# Fitting a Helix to a Sheet of Mixed Chemistry

How does a binder cover greasy side chains without stranding the charges beside them? That is the problem posed by this site on a DUF3126 family protein from Hyphomicrobiales, where strands bearing aromatic and aliphatic groups lie among acidic and basic residues.

Target sequence: MKPEEIKKLDAYFKRMFGPSFAVRARPRKDDSCEVYRNDEFVGVVYLDDEDGDRSFNFSMAILDVDLDA

Starting minibinder: SVLAREAERRAIAAFADAVIDTKDELKSSSNLGAVADKMLNSVGDAMRELGMAKDVSVDLDKKTVTIILKKTGETVIANLKSHVEAMIDYYANN

Predicted complex (target, then binder):
């Protein structure tokens, strides 16, 4: 992903979920980026560019222990 | 622990990355089990590169990736069996 797109995603996550969220580039993976909350890795955003429509899919694994913490 | 949860989340993400990275081979392969083994080894390699693990081992039969954390010495077992089975089912039916 382009640096400009990562900045836009970062701003979006902060608007949607609050200032504790950050979006960061992944080295050598230019079709995805990483999402953090308070510097804890929480998931990945994947670029979906099929059929000429660009969209971004956020994937976050929620572990059973996360539901109790 | 927080670090153990992070290691498990990153192993699951590494498997998703491996699916994306091997999509063409998955679509054309006559042996999805062999592709899955390659992908599990790729998850092991990705976990070794993160720097949070002092040891990583892959069990291809159980479909697990075991991580021993540098900072705490905790053993984290990321069980990827259901992820492997879902992938195989998807590509076998398409």
């Amino acid at each position: 992903m382009k640096p400009e797109e990562i900045k836009k995603l970062d701003a979006y996550f902060k608007r949607m979920f609050g200032p504790s969220f950050a979006v960061r580039a992944r080295p050598r993976k230019d079709d995805s980026c990483e999402v953090y909350r308070n510097d804890e890795f929480v998931g990945v955003v994947y670029l979906d560019d099929e059929d000429g429509d660009r969209s971004f899919n956020f994937s976050m694994a929620i572990l059973d222990v996360d539901l109790d913490a | 622990s927080v670090l153990a949860r992070e290691a498990e989340r990153r192993a699951i993400a590494a498997f998703a990355d491996a699916v994306i990275d091997t999509k063409d081979e998955l679509k054309s392969s006559s042996n999805l089990g062999a592709v899955a083994d390659k992908m599990l080894n790729s998850v092991g390699d990705a976990m070794r590169e993160l720097g949070m693990a002092k040891d990583v081992s892959v069990d291809l039969d159980k479909k697990t990736v075991t991580i021993i954390l540098k900072k705490t010495g905790e053993t984290v077992i990321a069980n990827l069996k259901s992820h492997v089975e879902a992938m195989i089912d998807y590509y076998a039916n398409n």

Every structure and outcome here is computed, and none is measured at the bench. Each variant is compared with the parent sequence, the best design so far, and its substitutions carry forward only where stated. Residues belong to the binder unless labelled as the target's.

## 1. Positions 9 and 23

Problem: True or false: changing arginine 9 to glutamate and lysine 23 to isoleucine would favor binding.

Solution: False; predicted binding weakens. In the parent's first helix, Arg9 forms salt bridges with target Glu40 and Asp66, while Lys23 only grazes the target. The variant has no reliable pose, plausibly because Glu9 faces like charges, though neither substitution is isolated.

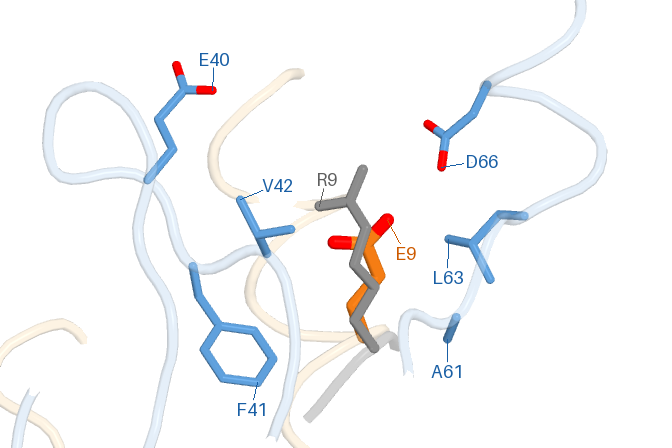
Arginine 9 to glutamate near target Glu40 and Asp66, with the old side chain gray, the new orange and target residues blue. The close-ups each come from a single predicted structure, whose polar contacts are dashed; the discussion ignores those that don't recur across predictions.

## 2. Positions 2, 8 and 9

Problem: Does changing valine 2 to threonine, glutamate 8 to tyrosine and arginine 9 to tyrosine impair binding?

Solution: Yes, modelled binding suffers, and placement becomes uncertain. Glu8 and Arg9 originally rest against target Leu63, with Val2 at the fringe. Tyrosine cannot replace Arg9's salt bridges, which may contribute.

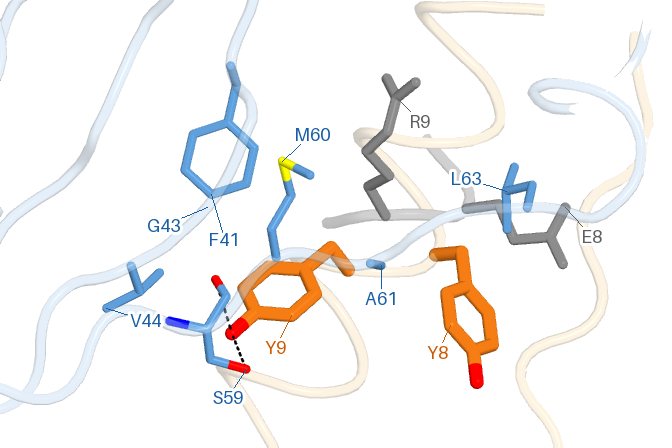
Arginine 9 and glutamate 8 to tyrosine, near target Phe41 and Leu63.

## 3. Positions 5, 10 and 20

Problem: What would you expect from arginine 5 to glutamine, arginine 10 to tryptophan and isoleucine 20 to valine?

Solution: Expect weaker binding, likely. In the parent, Arg5 pairs with target Asp66, Arg10 with target Glu34, and Ile20 meets target Tyr46. No dependable complex emerges, perhaps because both charge pairs go together.

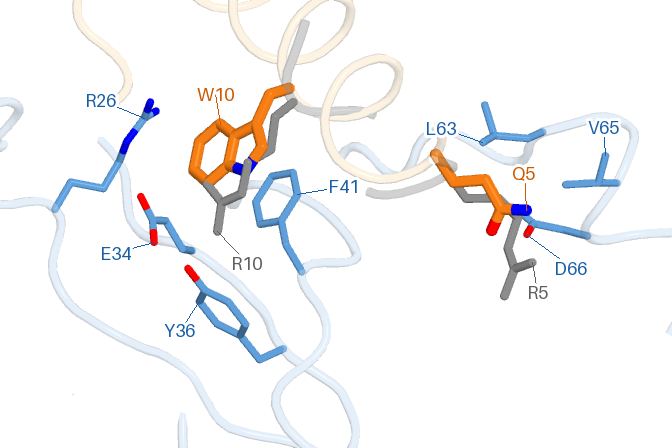
Arginine 10 to tryptophan and arginine 5 to glutamine, near target Glu34 and Asp66.

## 4. Positions 6 and 17

Problem: True or false: glutamate 6 to histidine with aspartate 17 to leucine would favor binding.

Solution: False; the prediction worsens, leaving the pose unresolved. Glu6 originally lies against target Phe41, while Asp17 pairs with target Arg26 and hydrogen-bonds to target Tyr46. Leucine can make neither polar bond, a plausible cost.

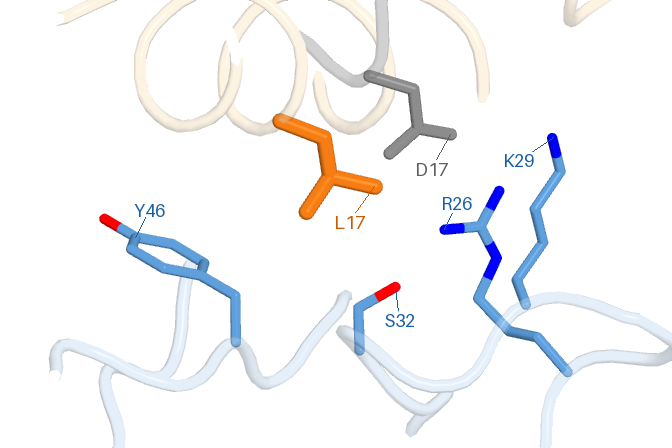
Aspartate 17 to leucine, near target Arg26, Lys29 and Tyr46.

## 5. Positions 5 and 6

Problem: Does arginine 5 to tryptophan with glutamate 6 to glutamine impair binding?

Solution: No; predicted binding is left intact. Trp5 gives up a salt bridge but still covers target Leu63 and Val65, and Gln6 meets target Glu40. Packing may matter more than charge at position 5.

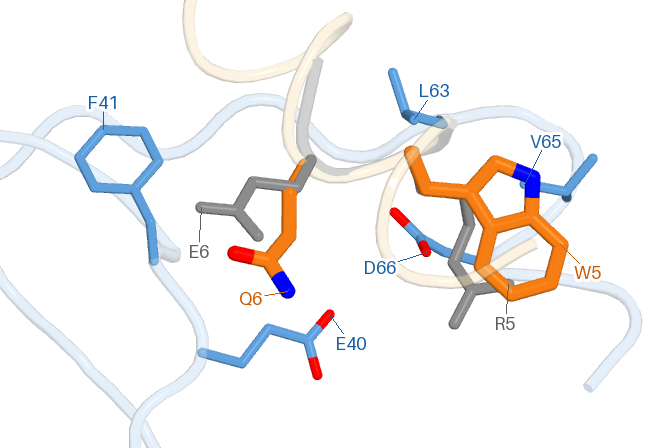
Arginine 5 to tryptophan and glutamate 6 to glutamine, near target Glu40, Leu63 and Val65.

## 6. Positions 10 and 20

Problem: What would you expect from arginine 10 to tyrosine and isoleucine 20 to threonine?

Solution: Expect roughly unchanged binding. Tyr10 loses the salt bridge but, like arginine, hydrogen-bonds to target Tyr36 and contacts target Phe41. Thr20 lets go of target Tyr46. New hydrogen bonds from Glu6 and Arg9 to the target's Phe41 backbone may compensate.

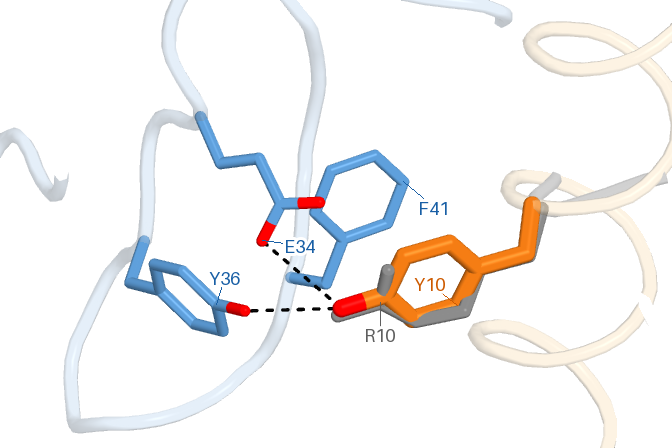
Arginine 10 to tyrosine, near target Glu34, Tyr36 and Phe41.

## 7. Position 8

Problem: True or false: glutamate 8 to glutamine would favor binding.

Solution: False; computed binding is essentially unaffected. Both similarly sized side chains lean on target Leu63, suggesting that the charge is dispensable.

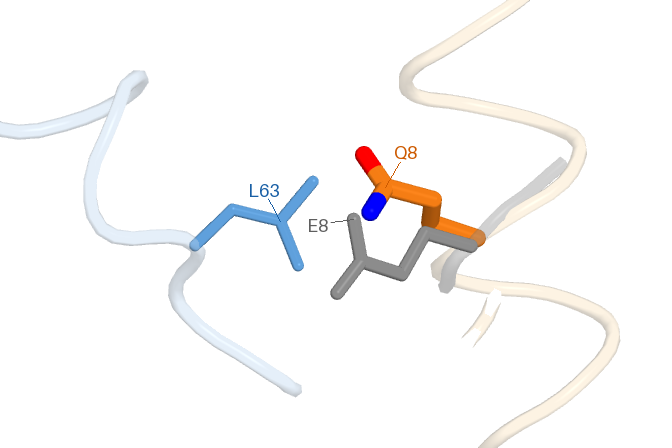
Glutamate 8 to glutamine, beside target Leu63.

## 8. Positions 6, 9 and 17

Problem: Does changing glutamate 6 to glutamine, arginine 9 to glutamine and aspartate 17 to glutamate impair binding?

Solution: Yes, predicted binding is impaired, with no trustworthy pose. Gln6 is tolerated in variant 5, so suspicion falls on neutralizing Arg9 or lengthening Asp17, both salt bridge partners for the target.

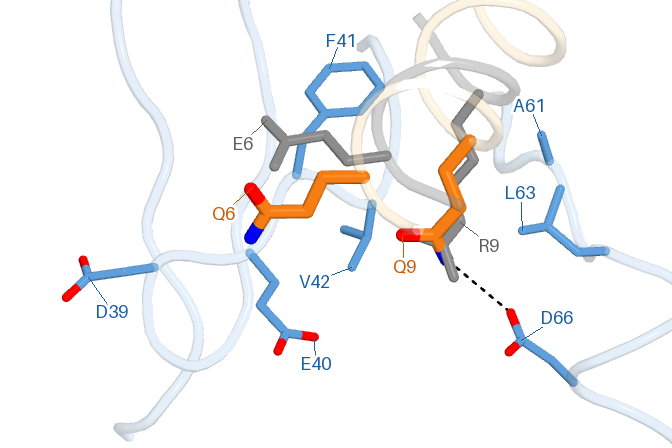
Arginine 9 and glutamate 6 to glutamine, near target Glu40, Phe41 and Asp66.

## 9. Position 9

Problem: What would you expect from arginine 9 to histidine alone?

Solution: Expect weaker binding, likely. The binder cannot be placed with confidence. Histidine, shorter and mostly neutral, probably cannot span target Glu40 and Asp66 as arginine does.

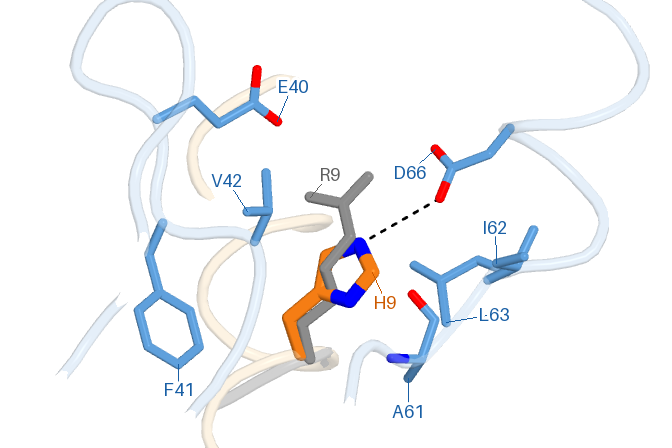
Arginine 9 to histidine, near target Glu40 and Asp66.

## 10. Position 13

Problem: True or false: alanine 13 to isoleucine would favor binding.

Solution: True, and the predicted gain is large. Ala13 scarcely reaches the sheet, whereas Ile13 nestles against target Phe41, Gly43, Val44 and Ala61, apparently filling a hydrophobic gap. Arg9 also gains a hydrogen bond to the target's Ala61 backbone. This becomes the parent sequence.

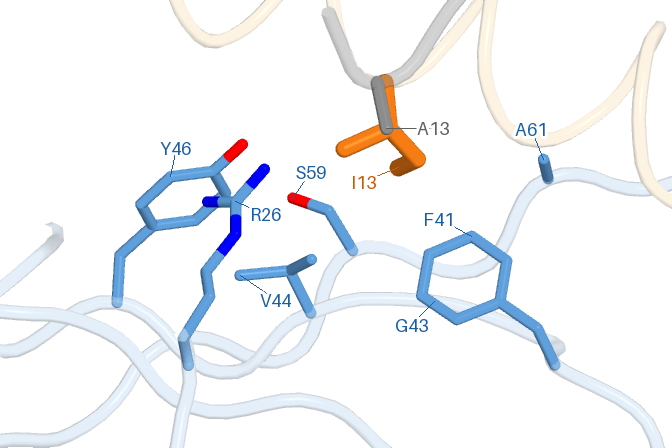
Alanine 13 to isoleucine, near target Phe41, Val44 and Ala61.

## 11. Positions 2, 16 and 20

Problem: Does changing valine 2 to histidine, alanine 16 to leucine and isoleucine 20 to lysine impair binding?

Solution: No, it improves modelled binding. Lys20 keeps the contact with target Tyr46 and adds a salt bridge to target Asp31. His2 and Leu16 only brush the target. The bridge may help, but credit cannot be separated. All three carry forward.

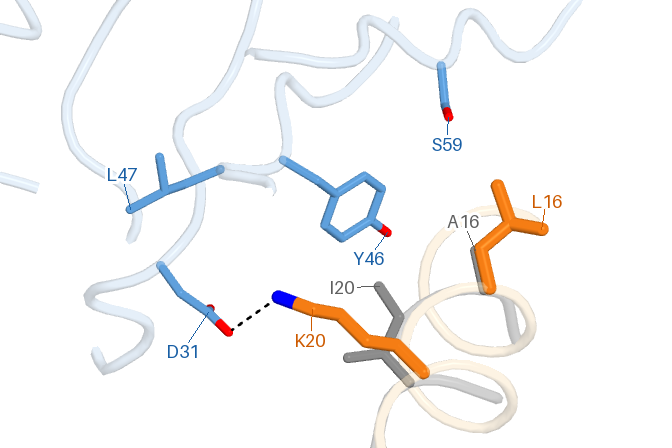
Isoleucine 20 to lysine and alanine 16 to leucine, near target Asp31, Tyr46 and Ser59.

## 12. Positions 5 and 12

Problem: What would you expect from arginine 5 to lysine and isoleucine 12 to proline?

Solution: Expect binding to weaken. Lys5 retains the packing at its position, but Pro12 nearly loses Ile12's contact with target Ala61. Arg9's hydrogen bond to the target backbone and Lys20's salt bridge vanish, possibly because proline distorts the helix.

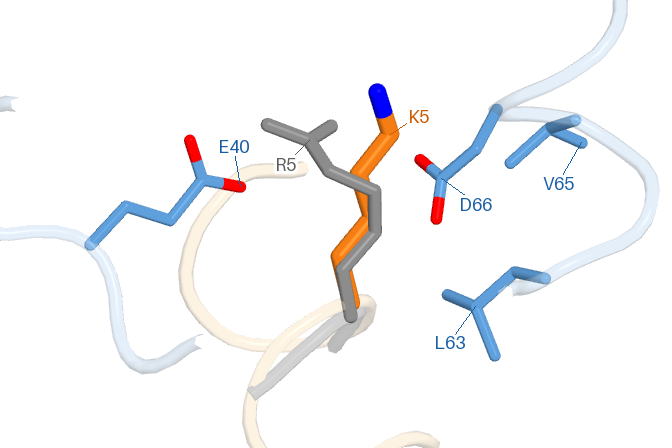
Arginine 5 to lysine, near target Leu63 and Val65.

## 13. Positions 41, 42 and 61

Problem: True or false: changing the binder's asparagine 41 to glutamate, serine 42 to alanine and aspartate 61 to glutamate would favor binding.

Solution: False; predicted binding holds steady. These positions, in the second helix and a loop, make no lasting target contact before or after.

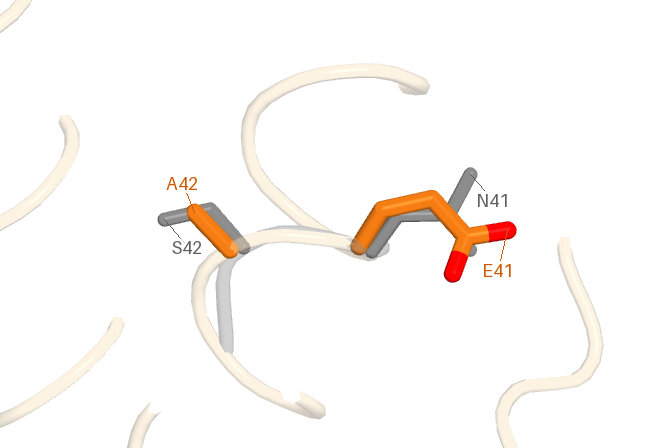
Asparagine 41 to glutamate and serine 42 to alanine, with no target residue nearby.

## 14. Positions 5 and 13

Problem: Does arginine 5 to leucine with isoleucine 13 to glutamate impair binding?

Solution: Yes, computed binding falls sharply, and no reliable pose remains. Position 5 accepts a nonpolar residue in variant 5, so the likelier cause is burying a charge where Ile13 meets target Phe41 and Val44.

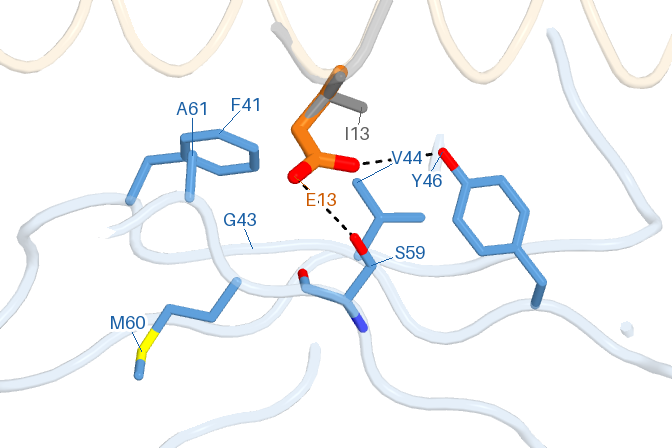
Isoleucine 13 to glutamate, near target Phe41 and Val44.

## 15. Position 22

Problem: What would you expect from threonine 22 to tyrosine?

Solution: Expect little change in binding. Although it lies on the contacting helix, position 22 has no steady target partner with either side chain.

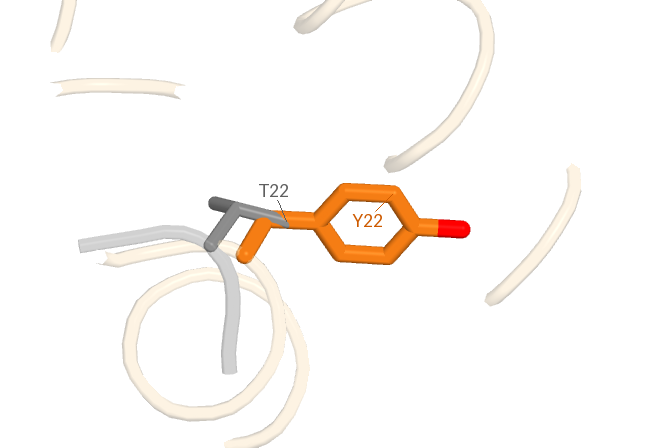
Threonine 22 to tyrosine, with no target residue nearby.

## 16. Positions 5 and 17

Problem: True or false: arginine 5 to tyrosine with aspartate 17 to phenylalanine would favor binding.

Solution: False; predicted binding is much weaker. Tyr5 keeps its packing but loses a salt bridge, in this parent to target Glu40. Phe17 contacts target Val44 and Tyr46, which seemingly cannot repay the loss of aspartate's salt bridge and hydrogen bond.

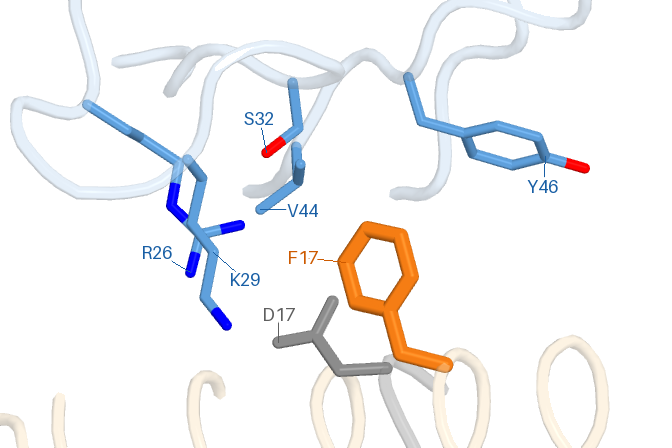
Aspartate 17 to phenylalanine, near target Arg26, Val44 and Tyr46.

## 17. Position 5

Problem: Does arginine 5 to lysine alone impair binding?

Solution: No; modelled binding is preserved. Lys5 covers target Leu63 and Val65 and pairs with target Asp66 instead of Glu40. This points to proline as the liability in variant 12.

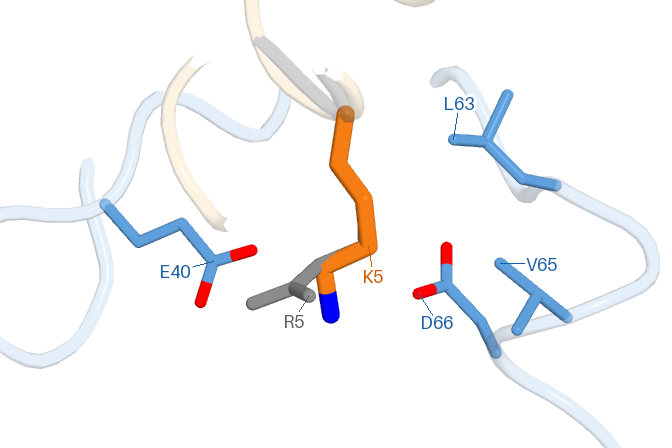
Arginine 5 to lysine, near target Glu40 and Asp66.

## 18. Positions 3 and 86

Problem: What would you expect from leucine 3 to proline and alanine 86 to serine?

Solution: Expect stronger binding, probably. Neither position, at the first helix's start or in the third helix, steadily touches the target. Arg5 switches from target Glu40 to Asp66, and Arg9 loses its hydrogen bond to target Ala61. These contacts do not explain the gain. Both substitutions carry forward.

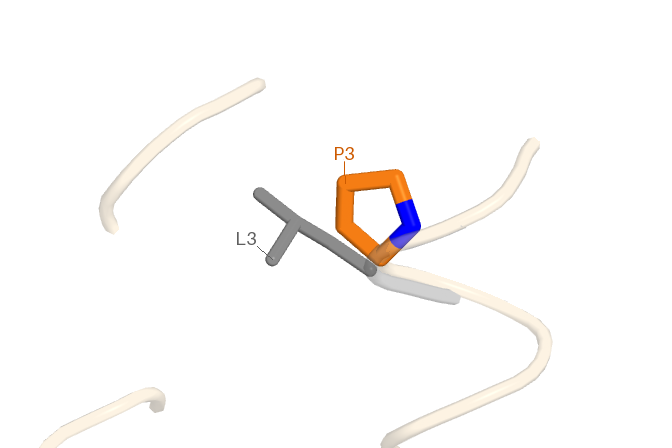
Leucine 3 to proline, with no target residue nearby.

## 19. Positions 10, 12 and 20

Problem: True or false: changing arginine 10 to asparagine, isoleucine 12 to valine and lysine 20 to tryptophan would favor binding.

Solution: False; predicted binding drops steeply. Val12 still meets target Ala61, and Trp20 spreads over target Tyr46, Leu47 and Asp48 while hydrogen-bonding to target Asp31. The short Asn10, however, loses target Glu34 and Tyr36 and hardly reaches target Phe41, which may outweigh those gains.

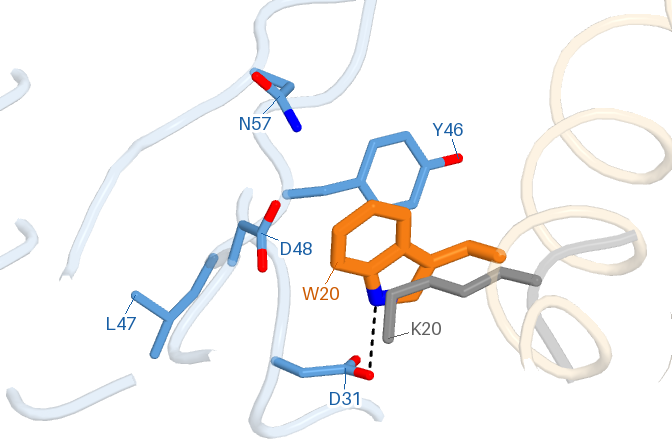
Lysine 20 to tryptophan, near target Asp31 and Tyr46.

## What this target wants

The best design is variant 18, predicted to bind far better than the start: SHPAREAERRAIIAFLDAVKDTKDELKSSSNLGAVADKMLNSVGDAMRELGMAKDVSVDLDKKTVTIILKKTGETVIANLKSHVESMIDYYANN

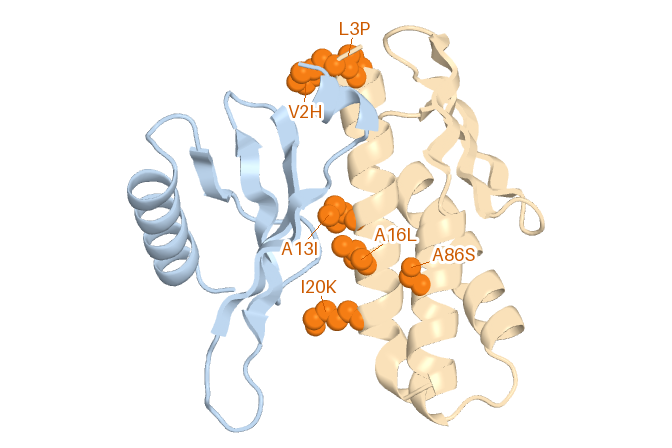
The final complex, with the target pale blue, the binder pale orange and side chains that differ from the start as orange spheres.

The predictions favor one helix with a hydrophobic center and charged flanks. Isoleucine at position 13, against target Phe41, Val44 and Ala61, gives the clearest single gain, with Ile12 packing alongside. Arg9 pairs with target Glu40 and Asp66, Asp17 with target Arg26, and the untested Asp21 with target Lys29.

Position 10 appears to need a side chain that reaches target Tyr36 and Phe41, as arginine and tyrosine do. Position 5 accepts several residues that cover target Leu63 and Val65. Lysine suits position 20 beside target Tyr46, although its salt bridge is absent from the final model.

The predictions disfavor variants that replace Arg9 or Asp17, put a charge at position 13, shorten position 10 to asparagine or place proline mid-helix. Of these warnings, only the one for Arg9 rests on a substitution made alone.